# Fitting an antibody to a bacterial acyltransferase

A glycine lies between a proline and an aspartate on the target's surface, with no side chain to shield its backbone. The target is the dihydrolipoamide acyltransferase component of a bacterial branched-chain alpha-keto acid dehydrogenase complex, and the binder is an antibody Fv. Every structure here, and every gain or loss in binding, is computed rather than measured.

Target sequence: MAEISFPLPDLGEGLIDATVLEWIVAVGDQVERNQPLVEVETTKSSLELPSPQAGKVLRIHGEPGDTINVGEELIVFEVADDTAGIVGTVPQEAAPKRRVRLSANLDED

Starting Fv: VH: EVQLVESGGGLVQPGRSLRLSCAASGFDFSRKGMHWVRQAPGKGLEWVSGITSRGTRTDYADSVKGRFTISRDNAKNSLYLQMNSLRAEDTALYYCAKIFYPSDVNGTARTYWGQGTLVTVSS VL: DIQMTQSPSSLSASVGDRVTITCRASQSIKGKLNWFQHKPGKAPKLLIYGASTLQSGVPSRFSGSGSGTDFTLTISSLQPEDFATYYCQQYKKILPRTFGQGTKLEIK

Computed backbone of the complex, before any changes:
């Protein structure tokens, strides 16, 4: 089992942070790639952030009402080292295999 | 350690105003949402108002909407509640709170409340 | 707004009794529910979060269950220190963070 950390991604348009409005998932949940994780508010709009990967939620950062900077750790997953049907990447041991909108750390696809 | 210290309570006549303050320390106040909660004598806890870290969203219980205003000064690590047009039913112990939200499967949950400041509204 | 309705509003019980307090949300909050214990002159104490996870240092006689809209706090064998008022609170929405109206547990 390995941990994968994902930051609050670049939100575009010069945005440097966001305020958490609602966590759609909870610590301990098993989530799938692209499953909605959290609704955040920027100076421009609110949006839902999808999961860049499947895994069990170990940690979240930013309670509802809190502000998180782009690049700060948003969520940490527990994944199997050889997670079939997912890009098969972990931060410490494997290269990213899929691209998603949320992070340049995820590529392939 | 996290500390929340409320002040500004007192005895006032109906129709008057009070401003409550809450001084926060031991955490990065500017990045955290905050709440006011009250308890009237012989009654349960009532959420009164809340504010996001940047103050972009606020909300109020129906019983105080239009009369109370929550605000914050992040440079002073302070939370405020302006209470206008006070009524006898506003008599309560008012708490400043950072309410727990579970964020780590292995972490210790922490909810922080001040000691409260008493507001008495009486003729 | 998410409204939280507790039942009963008060309850008389004896030391050693098993008691059950319920809380209903007006819409699904999934498992995002806290249970608090409140004694006069003290700050409210968190007992249970996530509907069922016991807070560190809370006796195992306390337990919680439920998901969605219907939730239960159980005390399996009352102790003298358990006579207090108990509140459920939802934390699904950023604002408001609504409490139930409370359940006062009194000694018979």
């Amino acid at each position: 089992m390995a941990e994968i950390s994902f930051p609050l991604p670049d939100l575009g348009e010069g945005l440097i942070d966001a305020t958490v409005l609602e966590w759609i998932v909870a610590v301990g949940d098993q989530v799938e790639r692209n499953q909605p994780l959290v609704e955040v508010e920027t100076t421009k709009s609110s949006l839902e952030l999808p999961s860049p990967q499947a895994g069990k939620v170990l940690r979240i950062h930013g309670e509802p009402g809190d502000t998180i900077n782009v690049g700060e750790e948003l969520i940490v997953f527990e994944v199997a080292d050889d997670t079939a049907g997912i890009v098969g990447t972990v931060p410490q041991e494997a290269a990213p295999k899929r691209r998603v909108r949320l992070s340049a750390n995820l590529d392939e696809d | 350690e996290v500390q929340l210290v409320e002040s500004g309570g007192g005895l006032v006549q109906p129709g008057r105003s009070l401003r409550l303050s809450c001084a926060a320390s031991g955490f990065d106040f500017s990045r955290k949402g905050m709440h006011w909660v009250r308890q009237a004598p012989g009654k349960g806890l009532e959420w009164v108002s809340g504010i996001t870290s940047r103050g972009t969203r606020t909300d109020y219980a129906d019983s105080v909407k239009g009369r109370f205003t929550i605000s914050r000064d992040n440079a002073k690590n302070s939370l405020y509640l302006q209470m206008n047009s006070l009524r006898a039913e506003d008599t309560a112990l008012y708490y400043c709170a950072k309410i727990f939200y579970p964020s780590d499967v292995n972490g210790t949950a922490r909810t922080y409340w001040g000691q409260g400041t008493l507001v008495t509204v009486s003729s | 707004d998410i409204q939280m309705t507790q039942s009963p509003s008060s309850l008389s019980a004896s030391v050693g009794d098993r008691v059950t307090i319920t809380c209903r949300a007006s819409q699904s909050i999934k498992g995002k529910l806290n249970w608090f214990q409140h004694k006069p002159g003290k700050a409210p104490k968190l007992l249970i979060y996530g509907a069922s996870t016991l807070q560190s240092g809370v006796p195992s006689r306390f337990s919680g269950s439920g998901s969605g809209t219907d939730f239960t706090l159980t005390i399996s064998s009352l102790q003298p220190e358990d006579f207090a008022t108990y509140y459920c609170q939802q934390y699904k929405k950023i604002l408001p963070r609504t409490f139930g109206q409370g359940t006062k547990l009194e000694i018979k």

H: and L: mark the antibody's heavy and light chains, each numbered sequentially, and target residues have no prefix. At the start, which is the first running best, CDR-H1 and CDR-H2 meet that glycine, G65, and its neighbours D66 and T67. CDR-H3 runs along L58 to P64, and CDR-L3 reaches L21.

## The acidic patches and the light-chain edge

How does H:T52G + H:R57P + L:R97Y compare with the start? Predicted binding is weaker. In CDR-H2, proline keeps the contact with L21 but cannot form arginine's salt bridge to E41, and H:T56 loses its hydrogen bond to E41 too. Glycine gives up threonine's packing against T19 and G65, while L:Y97 loses a faint touch on P64. The E41 losses are a plausible cause, though no substitution is isolated.

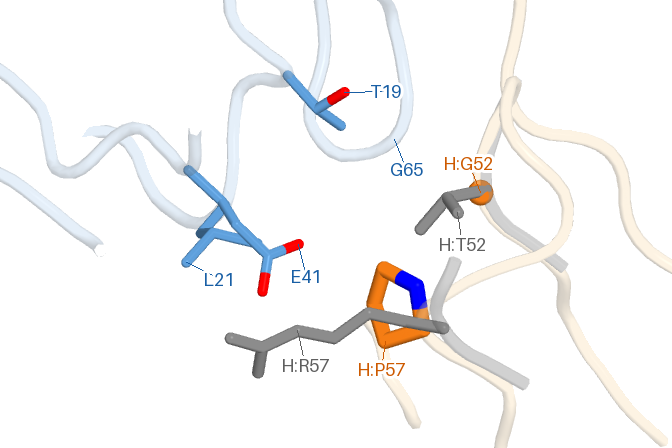
H:R57P and H:T52G near T19, L21, E41 and G65, with old side chains gray, new ones orange and target residues blue. Dashes in these pictures mark polar contacts in a single prediction; the text follows the consensus of the predictions, so the two can differ.

What does L:K30R do in CDR-L1? The modelled interaction gets stronger, and this becomes the running best. Lysine had no lasting contact, whereas the longer arginine grazes I24 and A26. The antibody also resettles, losing the hydrogen bond from H:R31 to the T67 backbone. These contacts hardly explain the gain.

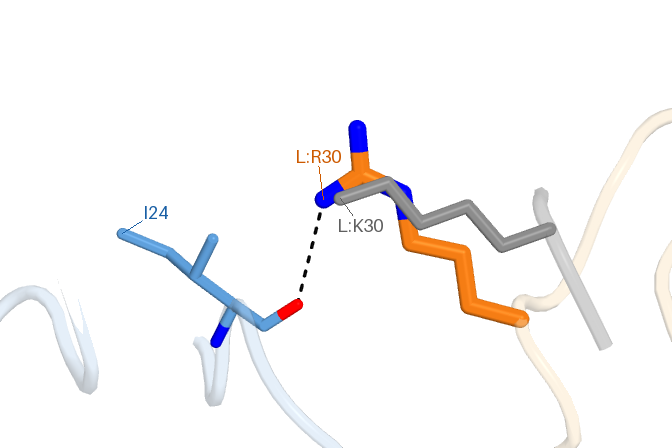
L:K30R beside I24.

What follows from H:K98H at the base of CDR-H3? The variant is predicted to bind far more weakly. Lysine formed salt bridges with E63 and D66, but histidine, shorter and mostly uncharged, holds neither. The antibody moves and L:I94 leaves L21. This acidic pair appears to suit a long, positive side chain.

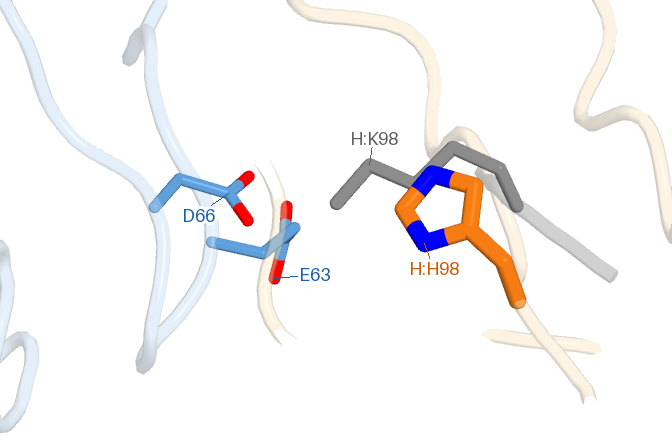
H:K98H with E63 and D66.

How does H:S53G + H:R57W + H:I99L fare? It is predicted to bind worse. Glycine keeps a backbone bond to G65 but lacks the serine hydroxyl that reached G65 and T67. Tryptophan lies against L21 and trades the E41 salt bridge for a hydrogen bond, while leucine, like isoleucine, only brushes E63. In the altered pose, H:G33 also loses its backbone bond to G65. Either CDR-H2 substitution could be responsible.

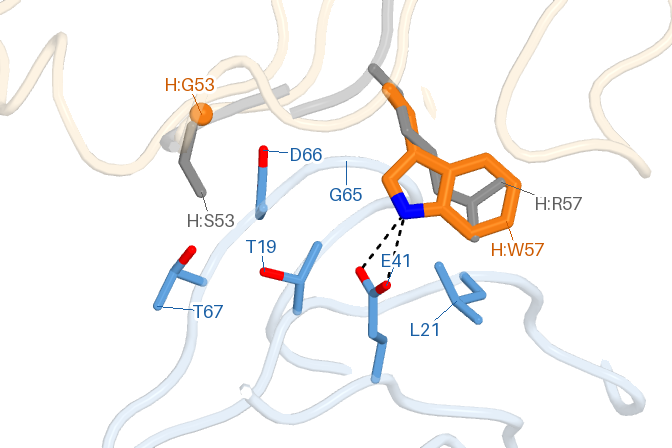
H:R57W and H:S53G among L21, E41, G65 and T67.

## The heavy-chain loops along the target's strands

What is the effect of H:P102V in CDR-H3? It is predicted to weaken binding. Proline rested against R59 and accepted a backbone hydrogen bond from H61, whereas valine only skims I60 and H61. The antibody repositions, gaining contacts from H:R31 to the T67 backbone and from L:I94 to G65, but these do not compensate. Proline's ring may hold the loop in a useful shape.

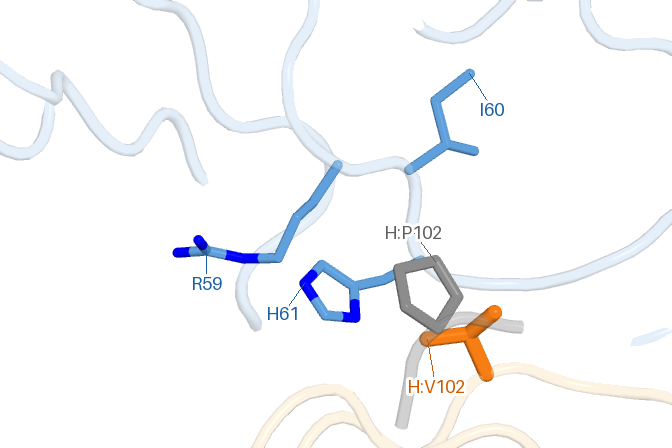
H:P102V beside R59, I60 and H61.

What happens with H:R31G + H:G33Y + H:K98N? Predicted binding is much weaker, and the antibody cannot be placed reliably. The original residues bonded to T67 and N69, to G65 and D66, and to E63 and D66, respectively. Removing positive charges and crowding a tyrosine against G65 could both hurt, but there is no dependable structure to check.

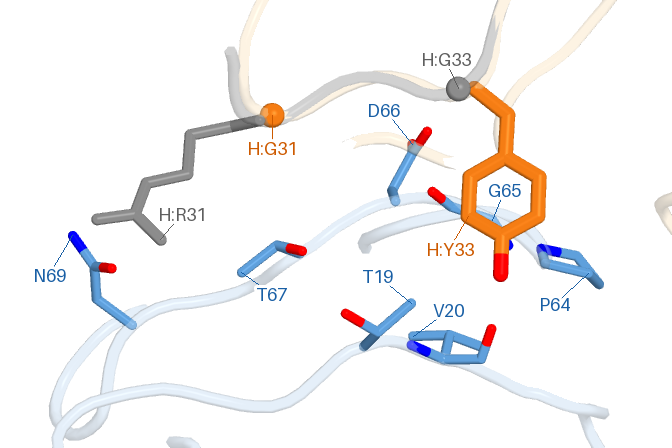
H:R31G and H:G33Y near G65, D66, T67 and N69, with the variant laid onto the earlier design's pose.

Where does H:R57Y alone lead? The modelled interaction gets weaker. Neutral tyrosine makes only glancing contact with E41, where arginine had a salt bridge. As the antibody moves, H:G33 loses its backbone bond to G65, and the salt bridge from L:K92 to E22 becomes simple packing. Together with the proline and tryptophan variants, this suggests that E41 favors a positive partner.

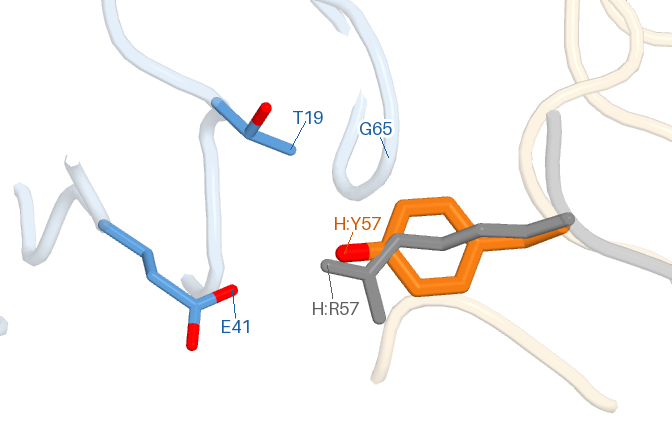
H:R57Y near T19, E41 and G65, with the old binder laid onto the new pose.

How does H:P102A turn out? This variant is predicted to bind more weakly. The R59 packing and H61 bond disappear, leaving a faint contact with I60, although L:K32 finds the V25 backbone in the new pose. Since alanine and valine both fall short, proline's geometry probably matters more than its size.

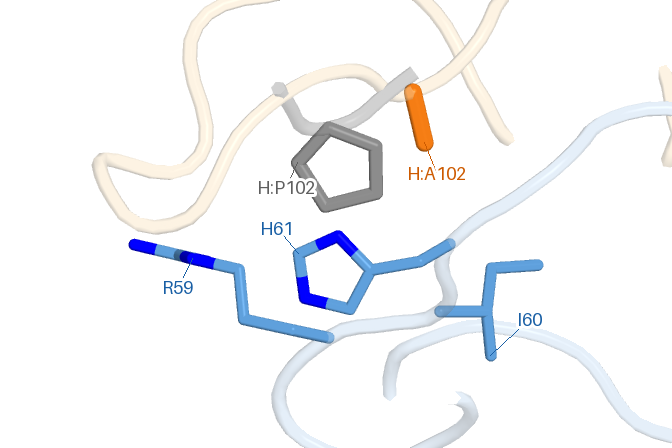
H:P102A beside R59, I60 and H61.

## Around P64, G65 and T67

What comes of H:R31K + L:K93G? The pair is predicted to strengthen binding and becomes the running best. H:K31 retains the backbone bond to T67 and the hydrogen bond to N69, and now also nestles against T67. In CDR-L3, glycine lightly meets L21 as well as P64, and the antibody adjusts its position. Closer packing or a more flexible loop might help, but the credit cannot be divided.

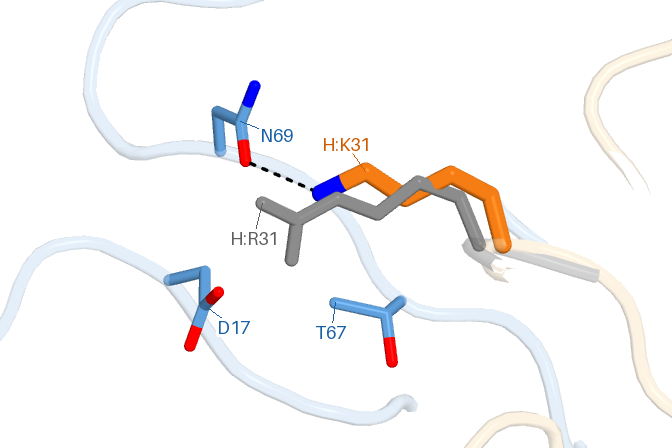
H:R31K with D17, T67 and N69.

How does H:G33A + L:I94L + L:P96A compare? It is predicted to bind more tightly, and all three are carried forward. Alanine adds a methyl group against G65 while keeping the backbone bond to D66. Leucine extends the hydrophobic contact from L21 to P64, and neither L:P96 nor L:A96 has a lasting target contact. H:K98 loses its salt bridge to D66, so that particular bridge seems dispensable here. The added packing may explain the gain, though no substitution is tested alone.

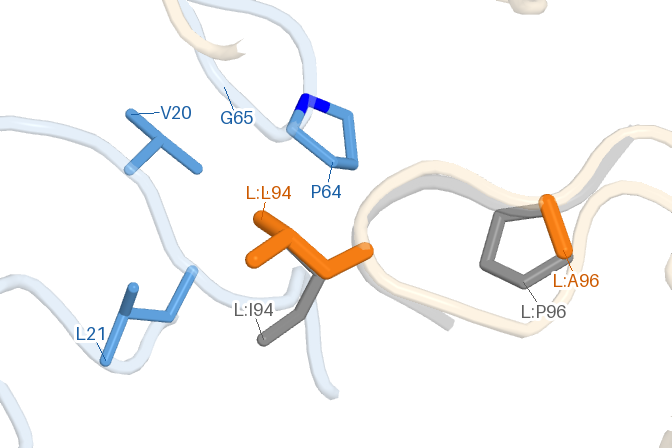
L:I94L and L:P96A, shown with V20, L21, P64 and G65.

What does H:S53T, one added methyl group, do in CDR-H2? It is predicted to weaken binding greatly. Threonine keeps the backbone bond to G65 and the packing against D66, but loses serine's side-chain hydrogen bonds to G65 and T67. H:K31 also comes away from T67, and a salt bridge from L:K92 to E22 does not make up the difference. The space seems too tight for a branched side chain.

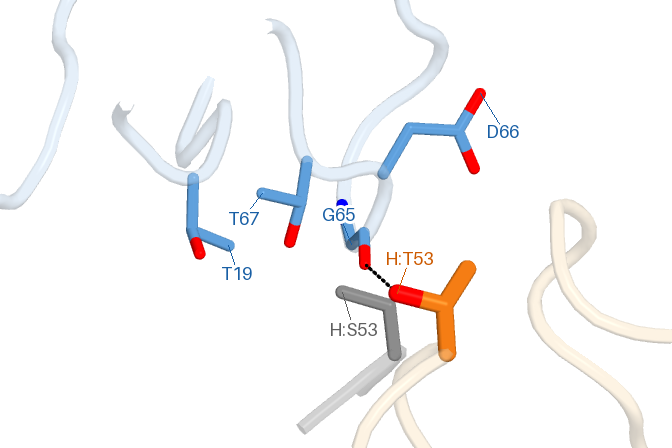
H:S53T with T19, G65, D66 and T67.

And H:S53T + H:I99R together? Predicted binding is far weaker than for the running best. Threonine now bonds to T67 and lies against it and D66, but the bonds to G65 are gone. H:R99 and H:F100 gain backbone bonds to E63, and H:K31 gains a salt bridge to D17. These additions apparently cannot replace serine's fit.

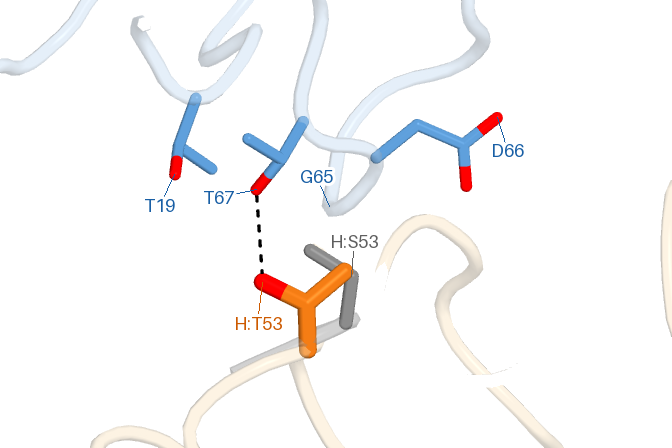
H:S53T in the double variant, with G65, D66 and T67.

## CDR-H3 and the neighbouring CDR-H2

What results from H:Y101V + H:S103T + L:R97I? The modelled interaction gets weaker. Tyrosine spanned I60, E63 and P64, whereas the smaller valine engages only E63. H:T103 loses the backbone bond to I60, and L:I97 loses a slight touch on P64. Elsewhere, H:R57 gains contact with L21, H:K98 with D66 and H:F100 with E63. Losing the hold on I60 is a plausible cost, though the substitutions are not separated.

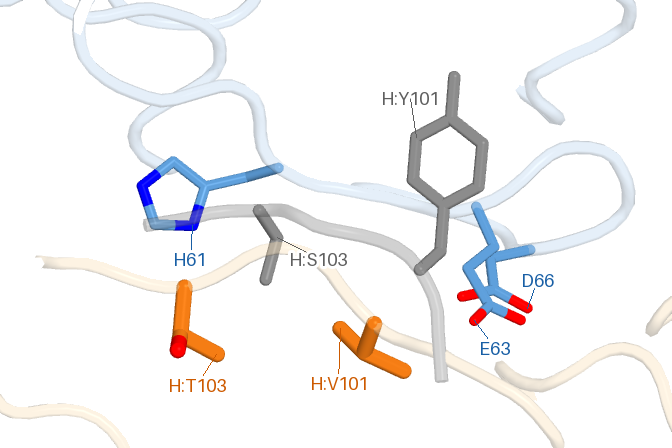
H:S103T and H:Y101V near H61, E63 and D66, with the old binder laid onto the new pose.

How does H:S53L fare? It is predicted to bind much worse. Leucine presses against D66 and T67 but keeps none of serine's hydrogen bonds. H:K31 loses both T67 and N69, although L:K92 gains a salt bridge to E22. Across the glycine, threonine and leucine variants, the likeliest reading is that this position needs both a hydroxyl and a small size.

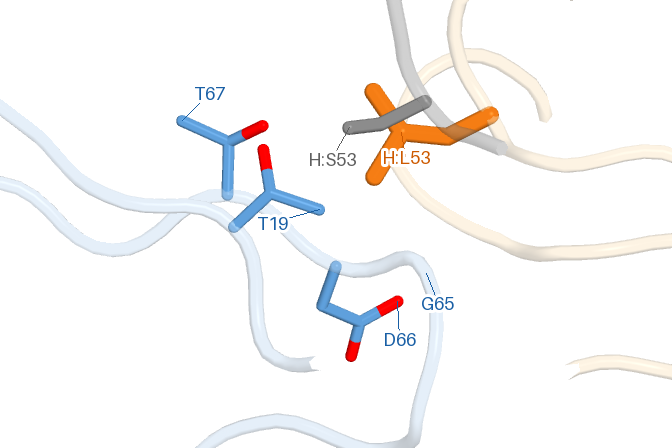
H:S53L with T19, G65, D66 and T67.

What does H:D104F + H:V105I do at the tip of CDR-H3? Predicted binding is weaker. Phenylalanine lies against R59 as aspartate did, and isoleucine keeps valine's packing with V27 and L58 and its backbone bond to L58. The contacts do not explain the loss, though removing a negative charge beside R59 may contribute.

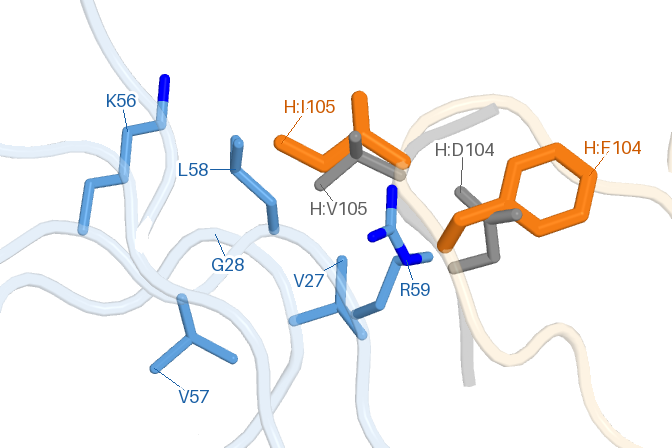
H:V105I and H:D104F near V27, L58 and R59.

## The whole interface

The best design overall carries H:R31K + H:G33A + L:K30R + L:K93G + L:I94L + L:P96A. It is predicted to bind far better than the start, with a confidently modelled interface.

Final Fv: VH: EVQLVESGGGLVQPGRSLRLSCAASGFDFSKKAMHWVRQAPGKGLEWVSGITSRGTRTDYADSVKGRFTISRDNAKNSLYLQMNSLRAEDTALYYCAKIFYPSDVNGTARTYWGQGTLVTVSS VL: DIQMTQSPSSLSASVGDRVTITCRASQSIRGKLNWFQHKPGKAPKLLIYGASTLQSGVPSRFSGSGSGTDFTLTISSLQPEDFATYYCQQYKGLLARTFGQGTKLEIK

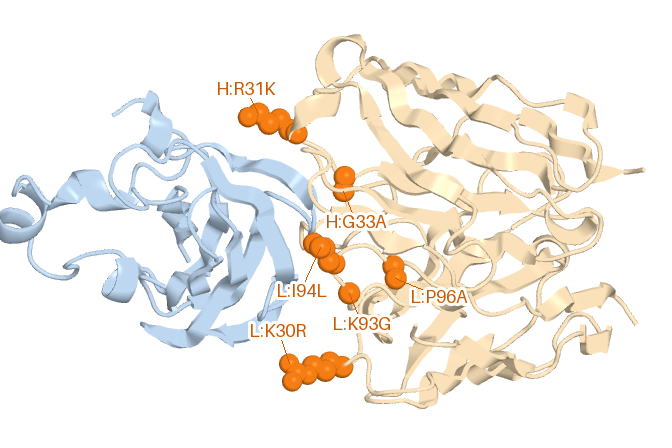
The final complex, with the target pale blue, the binder pale orange and side chains that differ from the start as orange spheres.

The predictions favor a close fit to G65, D66 and T67, with serine at position H:53 supplying a compact hydroxyl, a small residue at H:33, and lysine at H:31 lying against T67. They favor positive side chains facing the acidic surface: H:R57 at E41, with H:R54 at D17 and H:K32 at D66 present but untested. Lysine is also preferred at H:98, although it is not among the final model's steady contacts.

In CDR-H3, the models favor keeping proline at H:102, the broad ring of H:Y101, and the backbone bonds from H:S103 to I60 and H:V105 to L58. On the light chain, they favor arginine at L:30, and hydrophobic L:L94 suits L21 and P64. They argue against branching or bulk at H:53, neutral residues at H:57 or H:98, and enlarging H:104 and H:105 together.